Substitutions in a nanobody against an Aliarcobacter winged helix protein

How can a binder grip a surface where acidic side chains and lysines surround a few aromatic and aliphatic groups? Covering the nonpolar groups is favorable, but any charge that loses water along the way needs a new partner. This is the problem posed by a winged helix-turn-helix domain-containing protein from Aliarcobacter.

Target sequence: MKSKRSKSQKAQIKEWLEDGLEIDFWKAVEYFKCRSLPQRVEELRKEGLKIKTKYEDGTRCATYYLEKEANAK

Starting binder, a nanobody of 120 residues: QVQLQESGGGLVQPGGSLRLSCAASGLTISDYTVSWYRQAPGKERELVATTGYSGRATQYADSVKGRFTISRDNAKNTVSLQMNSLKPEDTAVYYCNLKRVSDDYYEDYWGQGTQVTVSS

Predicted complex (target, then binder):
Amino acid sequence: MKSKRSKSQKAQIKEWLEDGLEIDFWKAVEYFKCRSLPQRVEELRKEGLKIKTKYEDGTRCATYYLEKEANAK
Amino acid sequence: QVQLQESGGGLVQPGGSLRLSCAASGLTISDYTVSWYRQAPGKERELVATTGYSGRATQYADSVKGRFTISRDNAKNTVSLQMNSLKPEDTAVYYCNLKRVSDDYYEDYWGQGTQVTVSS
């Protein structure tokens, strides 16, 4: 069966981040079948997205997110 | 003044359904990610579902996937959680939570909670 059109892993991760959600390795695999999240984040940063990285207590996985711009409109 | 008001909780039999609603005032919810959390007696509060600014991105706890659906109506400034195929382990107080991370600020608003009880 052939889908008419599907978005790339990078595009899906971009939409996720632009919609305000955070992503780590496990979410990227689960939701987008992406095992190369750091590479996708690097590509998005080169495209101009101001993606930040944080580490939560008790985890060694990076979590990536975008900040909501408060007064840009 | 920011206020979040949850509604829709109650007592339901196993296998039943409930629809929770969260109405916001004092802010525009399209500027926030919205989550539902729940807390059962003696347990830590846990994330149930999150929806992004537009509602296009959603995520769910493994324990509720396929049974719960989060949705938002930015025009009405509300968020809903449709809960189907309810189980006794879903019994908890459910909380609406709005979050936004901006430059030097972290915003984090919580409702009072609404009780959901799933029992024979």
């Amino acid at each position: 069966m052939k889908s008419k059109r599907s978005k790339s892993q990078k595009a899906q991760i971009k939409e996720w981040l632009e919609d305000g959600l955070e992503i780590d390795f496990w979410k990227a695999v689960e939701y987008f079948k992406c095992r190369s999240l750091p590479q996708r984040v690097e590509e998005l940063r080169k495209e101009g997205l101001k993606i930040k990285t944080k580490y939560e207590d008790g985890t060694r996985c990076a979590t990536y997110y975008l900040e909501k711009e408060a007064n840009a409109k | 003044q920011v206020q979040l008001q949850e509604s829709g909780g109650g007592l339901v039999q196993p296998g039943g359904s409930l629809r929770l609603s969260c109405a916001a005032s004092g802010l525009t919810i399209s500027d926030y990610t919205v989550s539902w959390y729940r807390q059962a007696p003696g347990k830590e509060r846990e994330l149930v579902a999150t929806t992004g600014y537009s509602g296009r991105a959603t995520q769910y706890a493994d324990s509720v996937k396929g049974r719960f659906t989060i949705s938002r109506d930015n025009a009405k400034n509300t968020v809903s959680l449709q809960m189907n195929s309810l189980k006794p382990e879903d019994t908890a107080v459910y909380y609406c939570n709005l979050k936004r991370v901006s430059d030097d600020y972290y915003e984090d608003y919580w409702g009072q909670g609404t009780q959901v009880t799933v029992s024979s």

All structures and binding outcomes here come from computation, not from measurement. Numbering is sequential along each chain, with no antibody scheme applied. Every substitution is in the binder and is judged against the current lead, the best design so far, which at first is the starting nanobody.

Trial 1. In the binder's CDR2 loop, Ala57 rests against target Trp16, Asp19 and Leu21 and makes a backbone hydrogen bond to Asp19, while Thr58 grazes Trp16, Leu21 and Tyr31. What do A57G and T58M do together?

Result: The modelled interface deteriorates sharply, and no reliable binding arrangement emerges. Glycine removes a packing methyl group and loosens the backbone, which may matter, but methionine could also contribute.

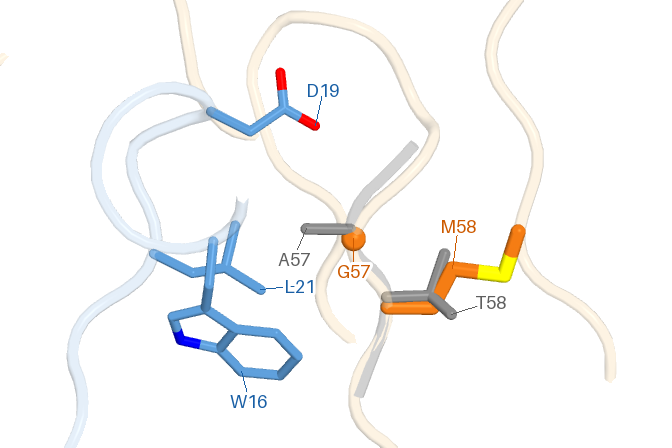
A57G and T58M overlaid on the earlier pose near target Trp16, Asp19 and Leu21, with old side chains gray, new ones orange and target residues blue. The close-ups each come from a single predicted structure, whose polar contacts are dashed; some don't hold up in repeat predictions, and the text doesn't count them.

Trial 2. What happens when the same alanine, beside target Trp16, Asp19 and Leu21, undergoes A57E alone?

Result: Again the modelled interface deteriorates greatly, leaving the binder's placement uncertain. Glutamate probably crowds a tight spot and brings negative charge close to Asp19.

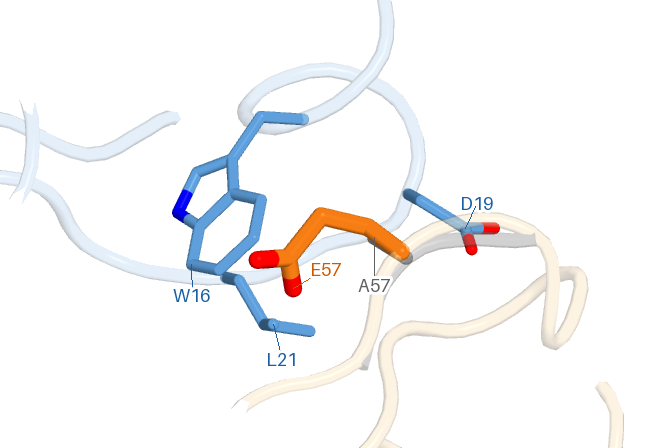
A57E overlaid on the earlier pose, with target Trp16, Asp19 and Leu21.

Trial 3. Binder Thr58 has only glancing contacts, and Arg100 in CDR3 lies against target Lys68. How does the pair T58I and R100Y fare?

Result: The modelled interface deteriorates. Tyr100 still meets Lys68, and Ile58 just brushes Trp16. Binder Thr33 picks up target Leu21, but Thr50 and Ala57 lose it, and the salt bridge from binder Lys65 to target Glu30 disappears. These shifts may explain the cost, which cannot be assigned to either substitution.

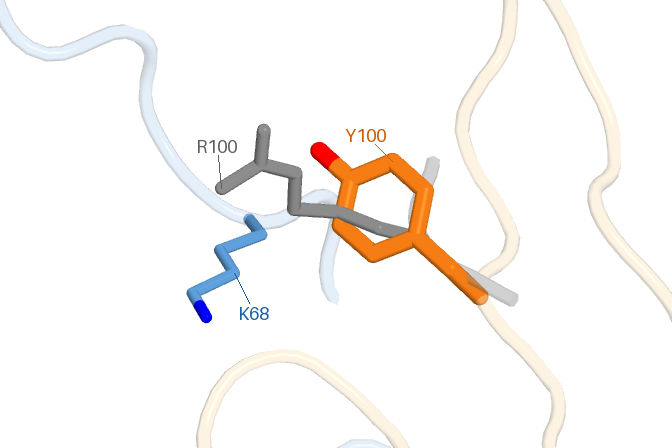
R100Y beside target Lys68.

Trial 4. In CDR3, Val101 packs against target Glu67 and shares a backbone hydrogen bond with Lys68, while Tyr106 has no consistent target contact. What follows from V101H with Y106D?

Result: The modelled interface improves, and both substitutions enter the current lead. His101 keeps valine's contacts, adds packing against target Tyr65 and hydrogen-bonds to Glu22. A ring with polar nitrogens plausibly suits this mixed aromatic and acidic patch. Asp106 makes no lasting contact, though an indirect contribution cannot be excluded.

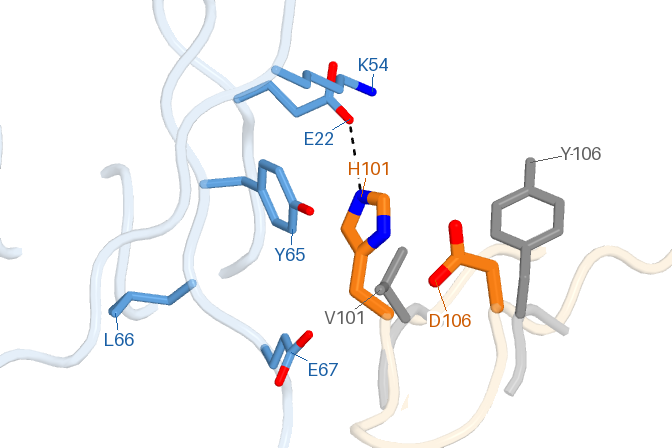
V101H and Y106D, with target Glu22, Lys54, Tyr65, Leu66 and Glu67.

Trial 5. In CDR2, Gly52 skims target Asp19 and Leu21. Tyr53 hydrogen-bonds to Asp19 through its backbone and packs against Asp19, Gly20 and Lys68. What is the effect of G52F with Y53K?

Result: A large deterioration of the modelled interface leaves no dependable pose. Phenylalanine may not fit where glycine sat, and lysine gives up a flat ring while placing positive charge near Lys68. Either could be responsible.

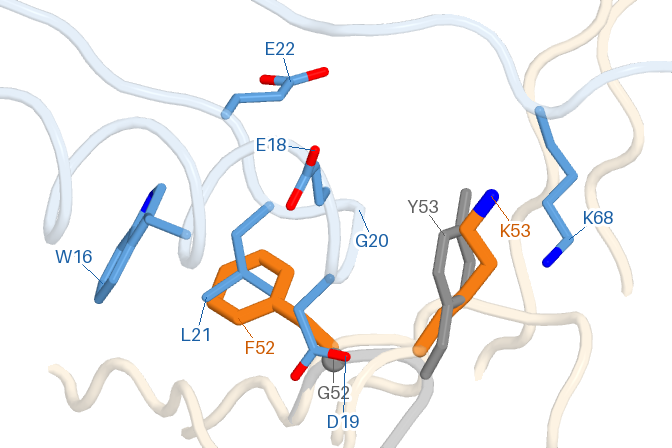
G52F and Y53K overlaid on the earlier pose, around target Asp19, Gly20, Leu21 and Lys68.

Trial 6. Also in CDR2, Gly55 lightly touches target Asp19, and Gln59 lies against Trp16, Lys27 and Tyr31, hydrogen-bonding to Lys27. How do G55E and Q59T change things?

Result: The modelled interface deteriorates. Glu55 gains a backbone hydrogen bond to Asp19, but Thr59 retains only Trp16 and Tyr31. Among other shifts, binder Thr50 and Ala57 lose target Leu21. The shorter reach at 59, or another acid near Asp19, may outweigh the gain.

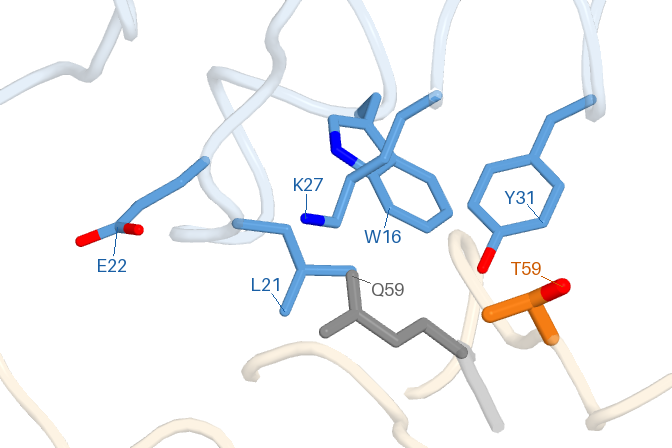
Q59T near target Trp16, Lys27 and Tyr31.

Trial 7. Binder Thr50, at the start of CDR2, sits against target Leu21. What does T50I bring?

Result: This substitution improves the modelled interface and joins the current lead. Ile50 still packs against Leu21, and trading a hydroxyl for hydrocarbon probably suits that nonpolar partner. Binder Thr33 now also reaches Leu21, Gly55 makes a backbone hydrogen bond to Asp19, and His101 packs against Glu22. The gain comes despite lost links from binder Ala57, Tyr60 and Lys65 to target Leu21, Tyr31 and Glu30, respectively.

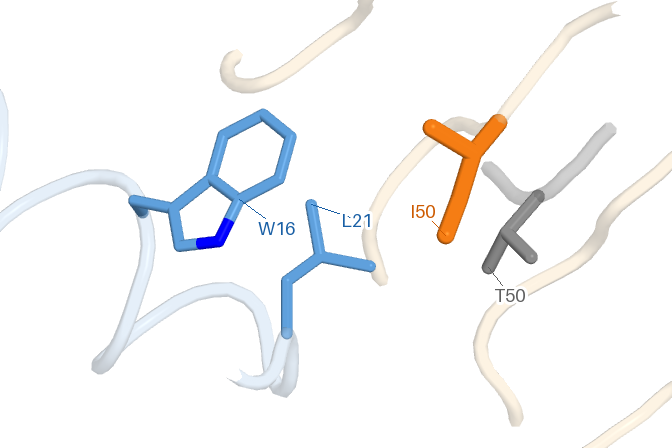
T50I with target Trp16 and Leu21.

Trial 8. Binder Ala57 now rests on target Trp16 and Asp19, and Ser102 in CDR3 grazes Glu67. What comes of A57R with S102H?

Result: The modelled interface deteriorates severely. Arg57 forms a salt bridge with target Glu15, but binder Arg56 loses its own bridge and packing there, and Gly55 loses its bond to Asp19. The new ion pair thus seems only to replace an existing one. His102 remains marginal to Glu67.

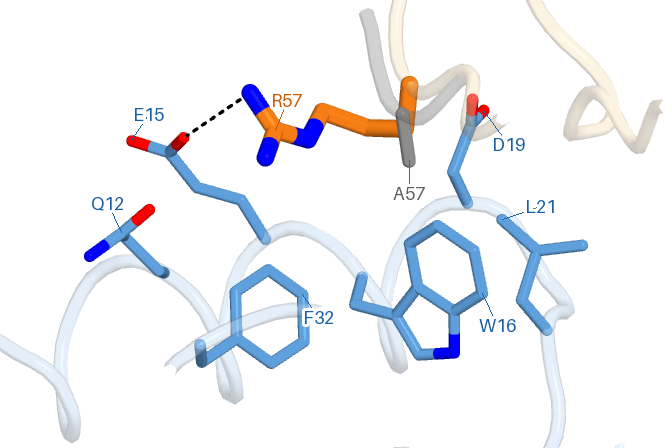
A57R among target Glu15, Trp16, Asp19 and Leu21.

Trial 9. With Ser102 left in place, what does A57R do to the binder position facing target Trp16 and Asp19?

Result: The modelled interface deteriorates, though less than with the pair. Arg57 again takes Glu15 from Arg56, the Gly55 bond is lost, and the new charge approaches target Lys7. A long side chain here apparently disturbs its neighbors. The comparison suggests that S102H adds a cost of its own, which its contacts do not explain.

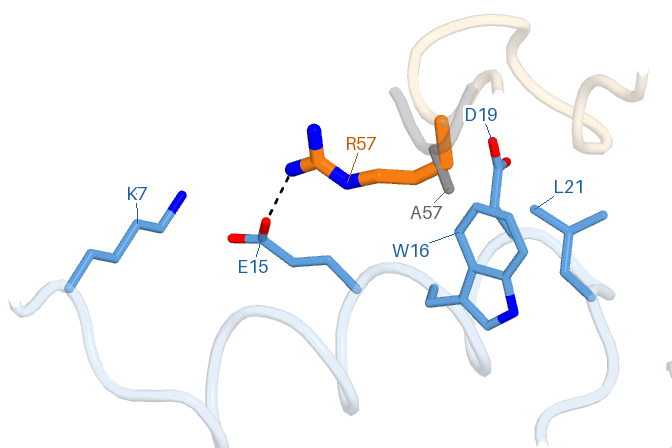
A57R with target Lys7, Glu15, Trp16, Asp19 and Leu21.

Trial 10. The backbone of binder Gly55 bonds to target Asp19, and Gln59 covers Trp16 and Tyr31. How does the design respond to G55R with Q59T?

Result: There is a steep deterioration in the modelled interface. Both new residues keep the old contacts, so these offer no explanation. Glycine may allow a turn that other residues strain, but Q59T accompanies both this substitution and G55E, leaving the cause open.

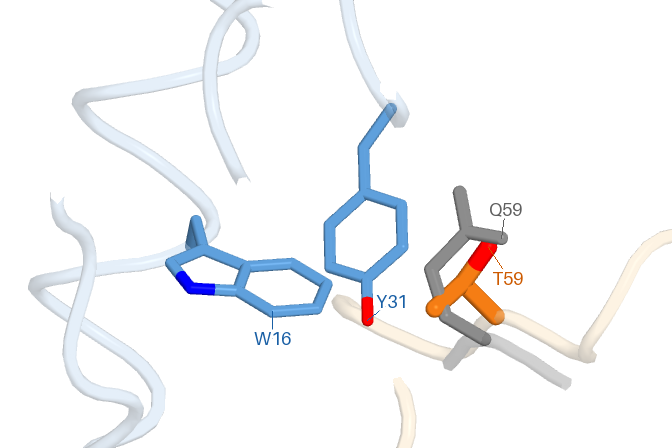
Q59T beside target Trp16 and Tyr31.

Trial 11. What if binder Gln59, lying on target Trp16 and Tyr31, is changed by Q59M alone?

Result: The modelled interface is essentially unchanged, and the current lead stays. Methionine covers the same rings with a similar reach, suggesting that glutamine's amide is dispensable in this design.

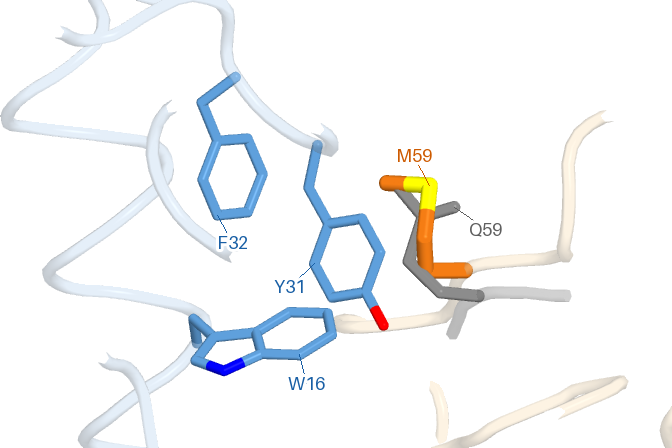
Q59M with target Trp16, Tyr31 and Phe32.

Trial 12. Binder Ala57 and Gln59 share target Trp16, with the former also on Asp19 and the latter on Tyr31. What happens with A57R and Q59I combined?

Result: The modelled interface deteriorates. Arg57 makes salt bridges to Glu15 and Asp19 but loses its backbone bond to Asp19, and the Gly55 bond and Arg56's hold on Glu15 vanish again. Ile59 keeps Trp16 and exchanges Tyr31 for Lys27. The outcome resembles A57R alone, so arginine is the likelier cause.

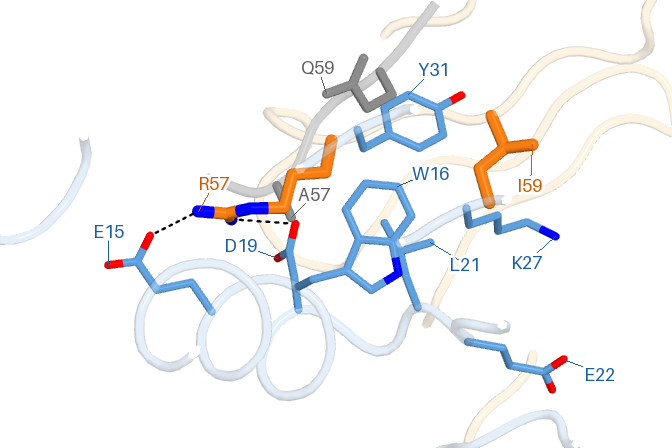
A57R and Q59I near target Glu15, Trp16, Asp19, Lys27 and Tyr31.

Trial 13. Binder Gln59 contacts target Trp16 and Tyr31, while Ser102 only skirts Glu67. What do Q59H and S102D produce?

Result: The modelled interface holds about level, and neither substitution is kept. His59 covers both rings, Asp102 brushes Glu67 and Lys68, and binder Asp62 no longer sits near the like charge of target Glu30. Both substitutions may be tolerated, or their effects may cancel.

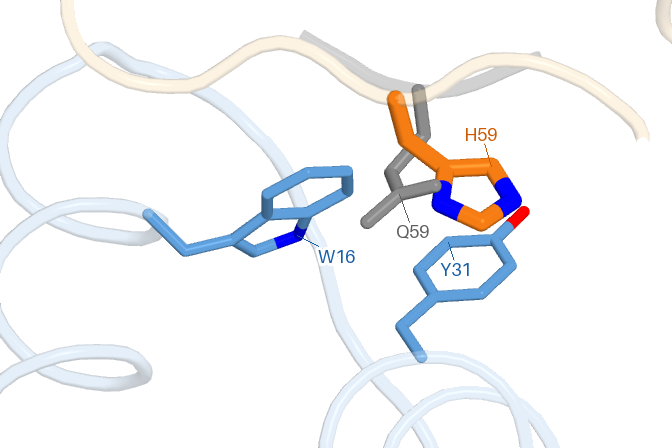
Q59H against target Trp16 and Tyr31.

Trial 14. Binder Tyr53 spans target Asp19, Gly20 and Lys68, and Gln59 lies on Trp16 and Tyr31. What is the outcome of Y53H with Q59I?

Result: The modelled interface deteriorates by a wide margin. Ile59 retains both partners. His53 keeps its backbone bonds to Asp19 but loses Gly20 and Lys68, and in CDR3, Arg100 loses Lys68 and His101 loses Glu67. A new salt bridge from binder Asp106 to target Lys54 does not compensate. The smaller ring at 53 is the more likely cause, though it is not tested alone.

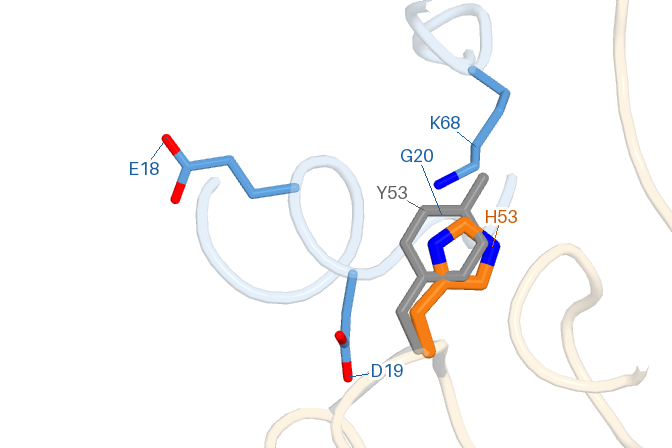
Y53H with target Glu18, Asp19, Gly20 and Lys68.

Trial 15. Binder Tyr53 and Gly55 both offer backbone hydrogen bonds to target Asp19, and the tyrosine also packs against Gly20 and Lys68. How do Y53E and G55K perform?

Result: The modelled interface deteriorates heavily, with no trustworthy placement of the binder. Although the new charges could in principle pair with Lys68 and Asp19, losing the ring, the glycine or both probably matters more.

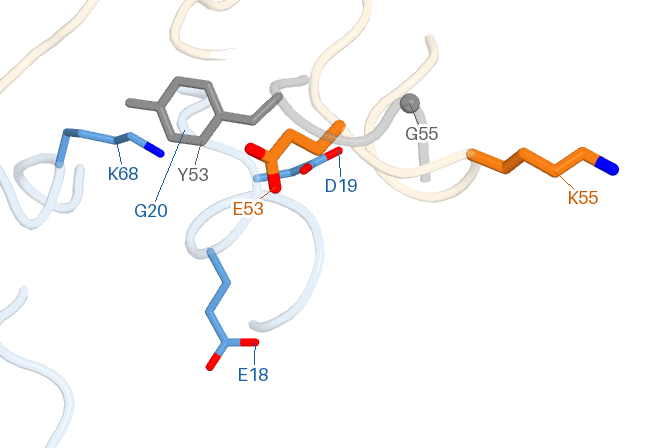
Y53E and G55K overlaid on the earlier pose, with target Glu18, Asp19, Gly20 and Lys68.

Trial 16. What does Y53R alone do to the binder position that spans target Asp19, Gly20 and Lys68?

Result: This single substitution makes the modelled interface deteriorate drastically, and no pose is predicted with confidence. Together with the lysine, histidine and glutamate variants, it suggests that the site favors tyrosine's broad, uncharged ring.

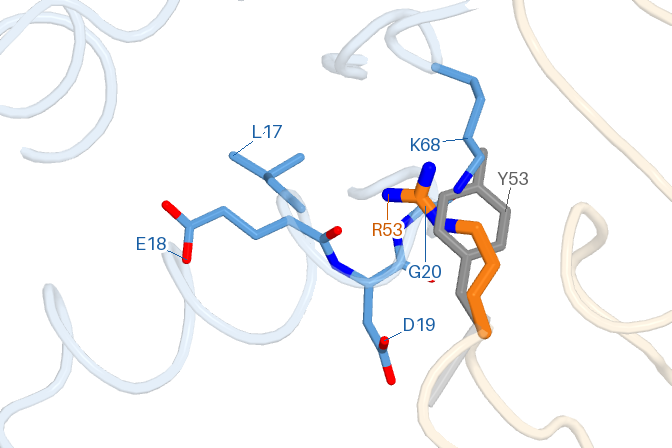
Y53R overlaid on the earlier pose, near target Glu18, Asp19, Gly20 and Lys68.

Trial 17. In CDR2, Ser54 hydrogen-bonds to target Asp19 through both backbone and side chain. What changes with S54R?

Result: The modelled interface stays much the same, so the current lead keeps serine. Arg54 retains the backbone bond, forms a salt bridge with Asp19 and bonds to the backbone of target Glu18, while binder Arg56 loses its bridge to Glu15. Gains and losses appear to balance.

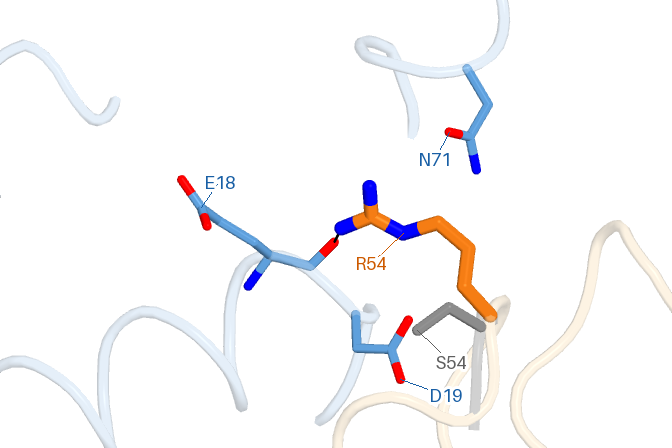
S54R with target Glu18, Asp19 and Asn71.

Trial 18. Binder Ile50 packs against target Leu21, and Arg100 against Lys68. What do I50P and R100Q do together?

Result: The modelled interface improves, and both substitutions are carried forward. Pro50 contacts Trp16 and Tyr31 in place of Leu21, and Gln100 stays against Lys68. Binder Asp62 gains a backbone hydrogen bond to target Glu30, Asp103 no longer sits near the like charge of Glu67, and Arg56 loses its packing on Glu15. Proline often packs well against aromatic rings, and glutamine removes a positive charge beside lysine, but their contributions cannot be separated.

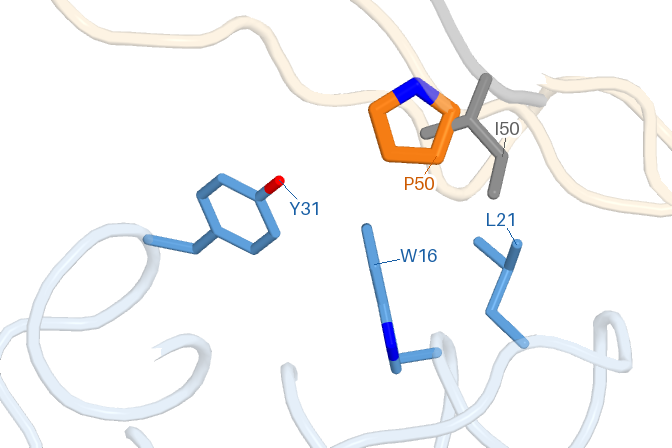
I50P with target Trp16, Leu21 and Tyr31.

This design is the best overall, carrying T50P, R100Q, V101H and Y106D relative to the start. Its modelled interface is confidently predicted and greatly improved over the starting one.

Final sequence: QVQLQESGGGLVQPGGSLRLSCAASGLTISDYTVSWYRQAPGKERELVAPTGYSGRATQYADSVKGRFTISRDNAKNTVSLQMNSLKPEDTAVYYCNLKQHSDDYDEDYWGQGTQVTVSS

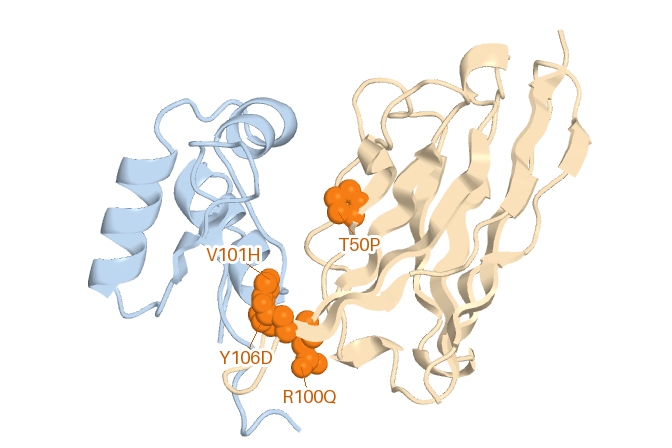
The final complex, with the target pale blue, the binder pale orange and side chains that differ from the start as orange spheres.

What does this target want from a binder? The predictions favor a CDR2 loop that surrounds target Asp19 with backbone hydrogen bonds from positions 53 to 57. They favor tyrosine at binder position 53, spanning target Gly20 and Lys68, and the small alanine at 57 against Trp16, with Arg56 free to pair with Glu15. Glycines at 52 and 55 are safest retained, although neither is tested alone.

For target Trp16, Leu21 and Tyr31, the predictions favor a nonpolar residue at binder position 50, with Thr33 also covering Leu21. Position 59 accepts glutamine or methionine, and probably histidine. In CDR3, the favored combination has neutral Gln100 against target Lys68 and His101 reaching Glu22, Tyr65 and Glu67, while binder Lys99 also pairs with Glu22.

The predictions argue against replacing the ring at 53, putting long charged side chains at 57, and adding salt bridges that merely displace existing contacts. Acidic as this site is, extra positive charge on the binder brings no predicted gain in these trials.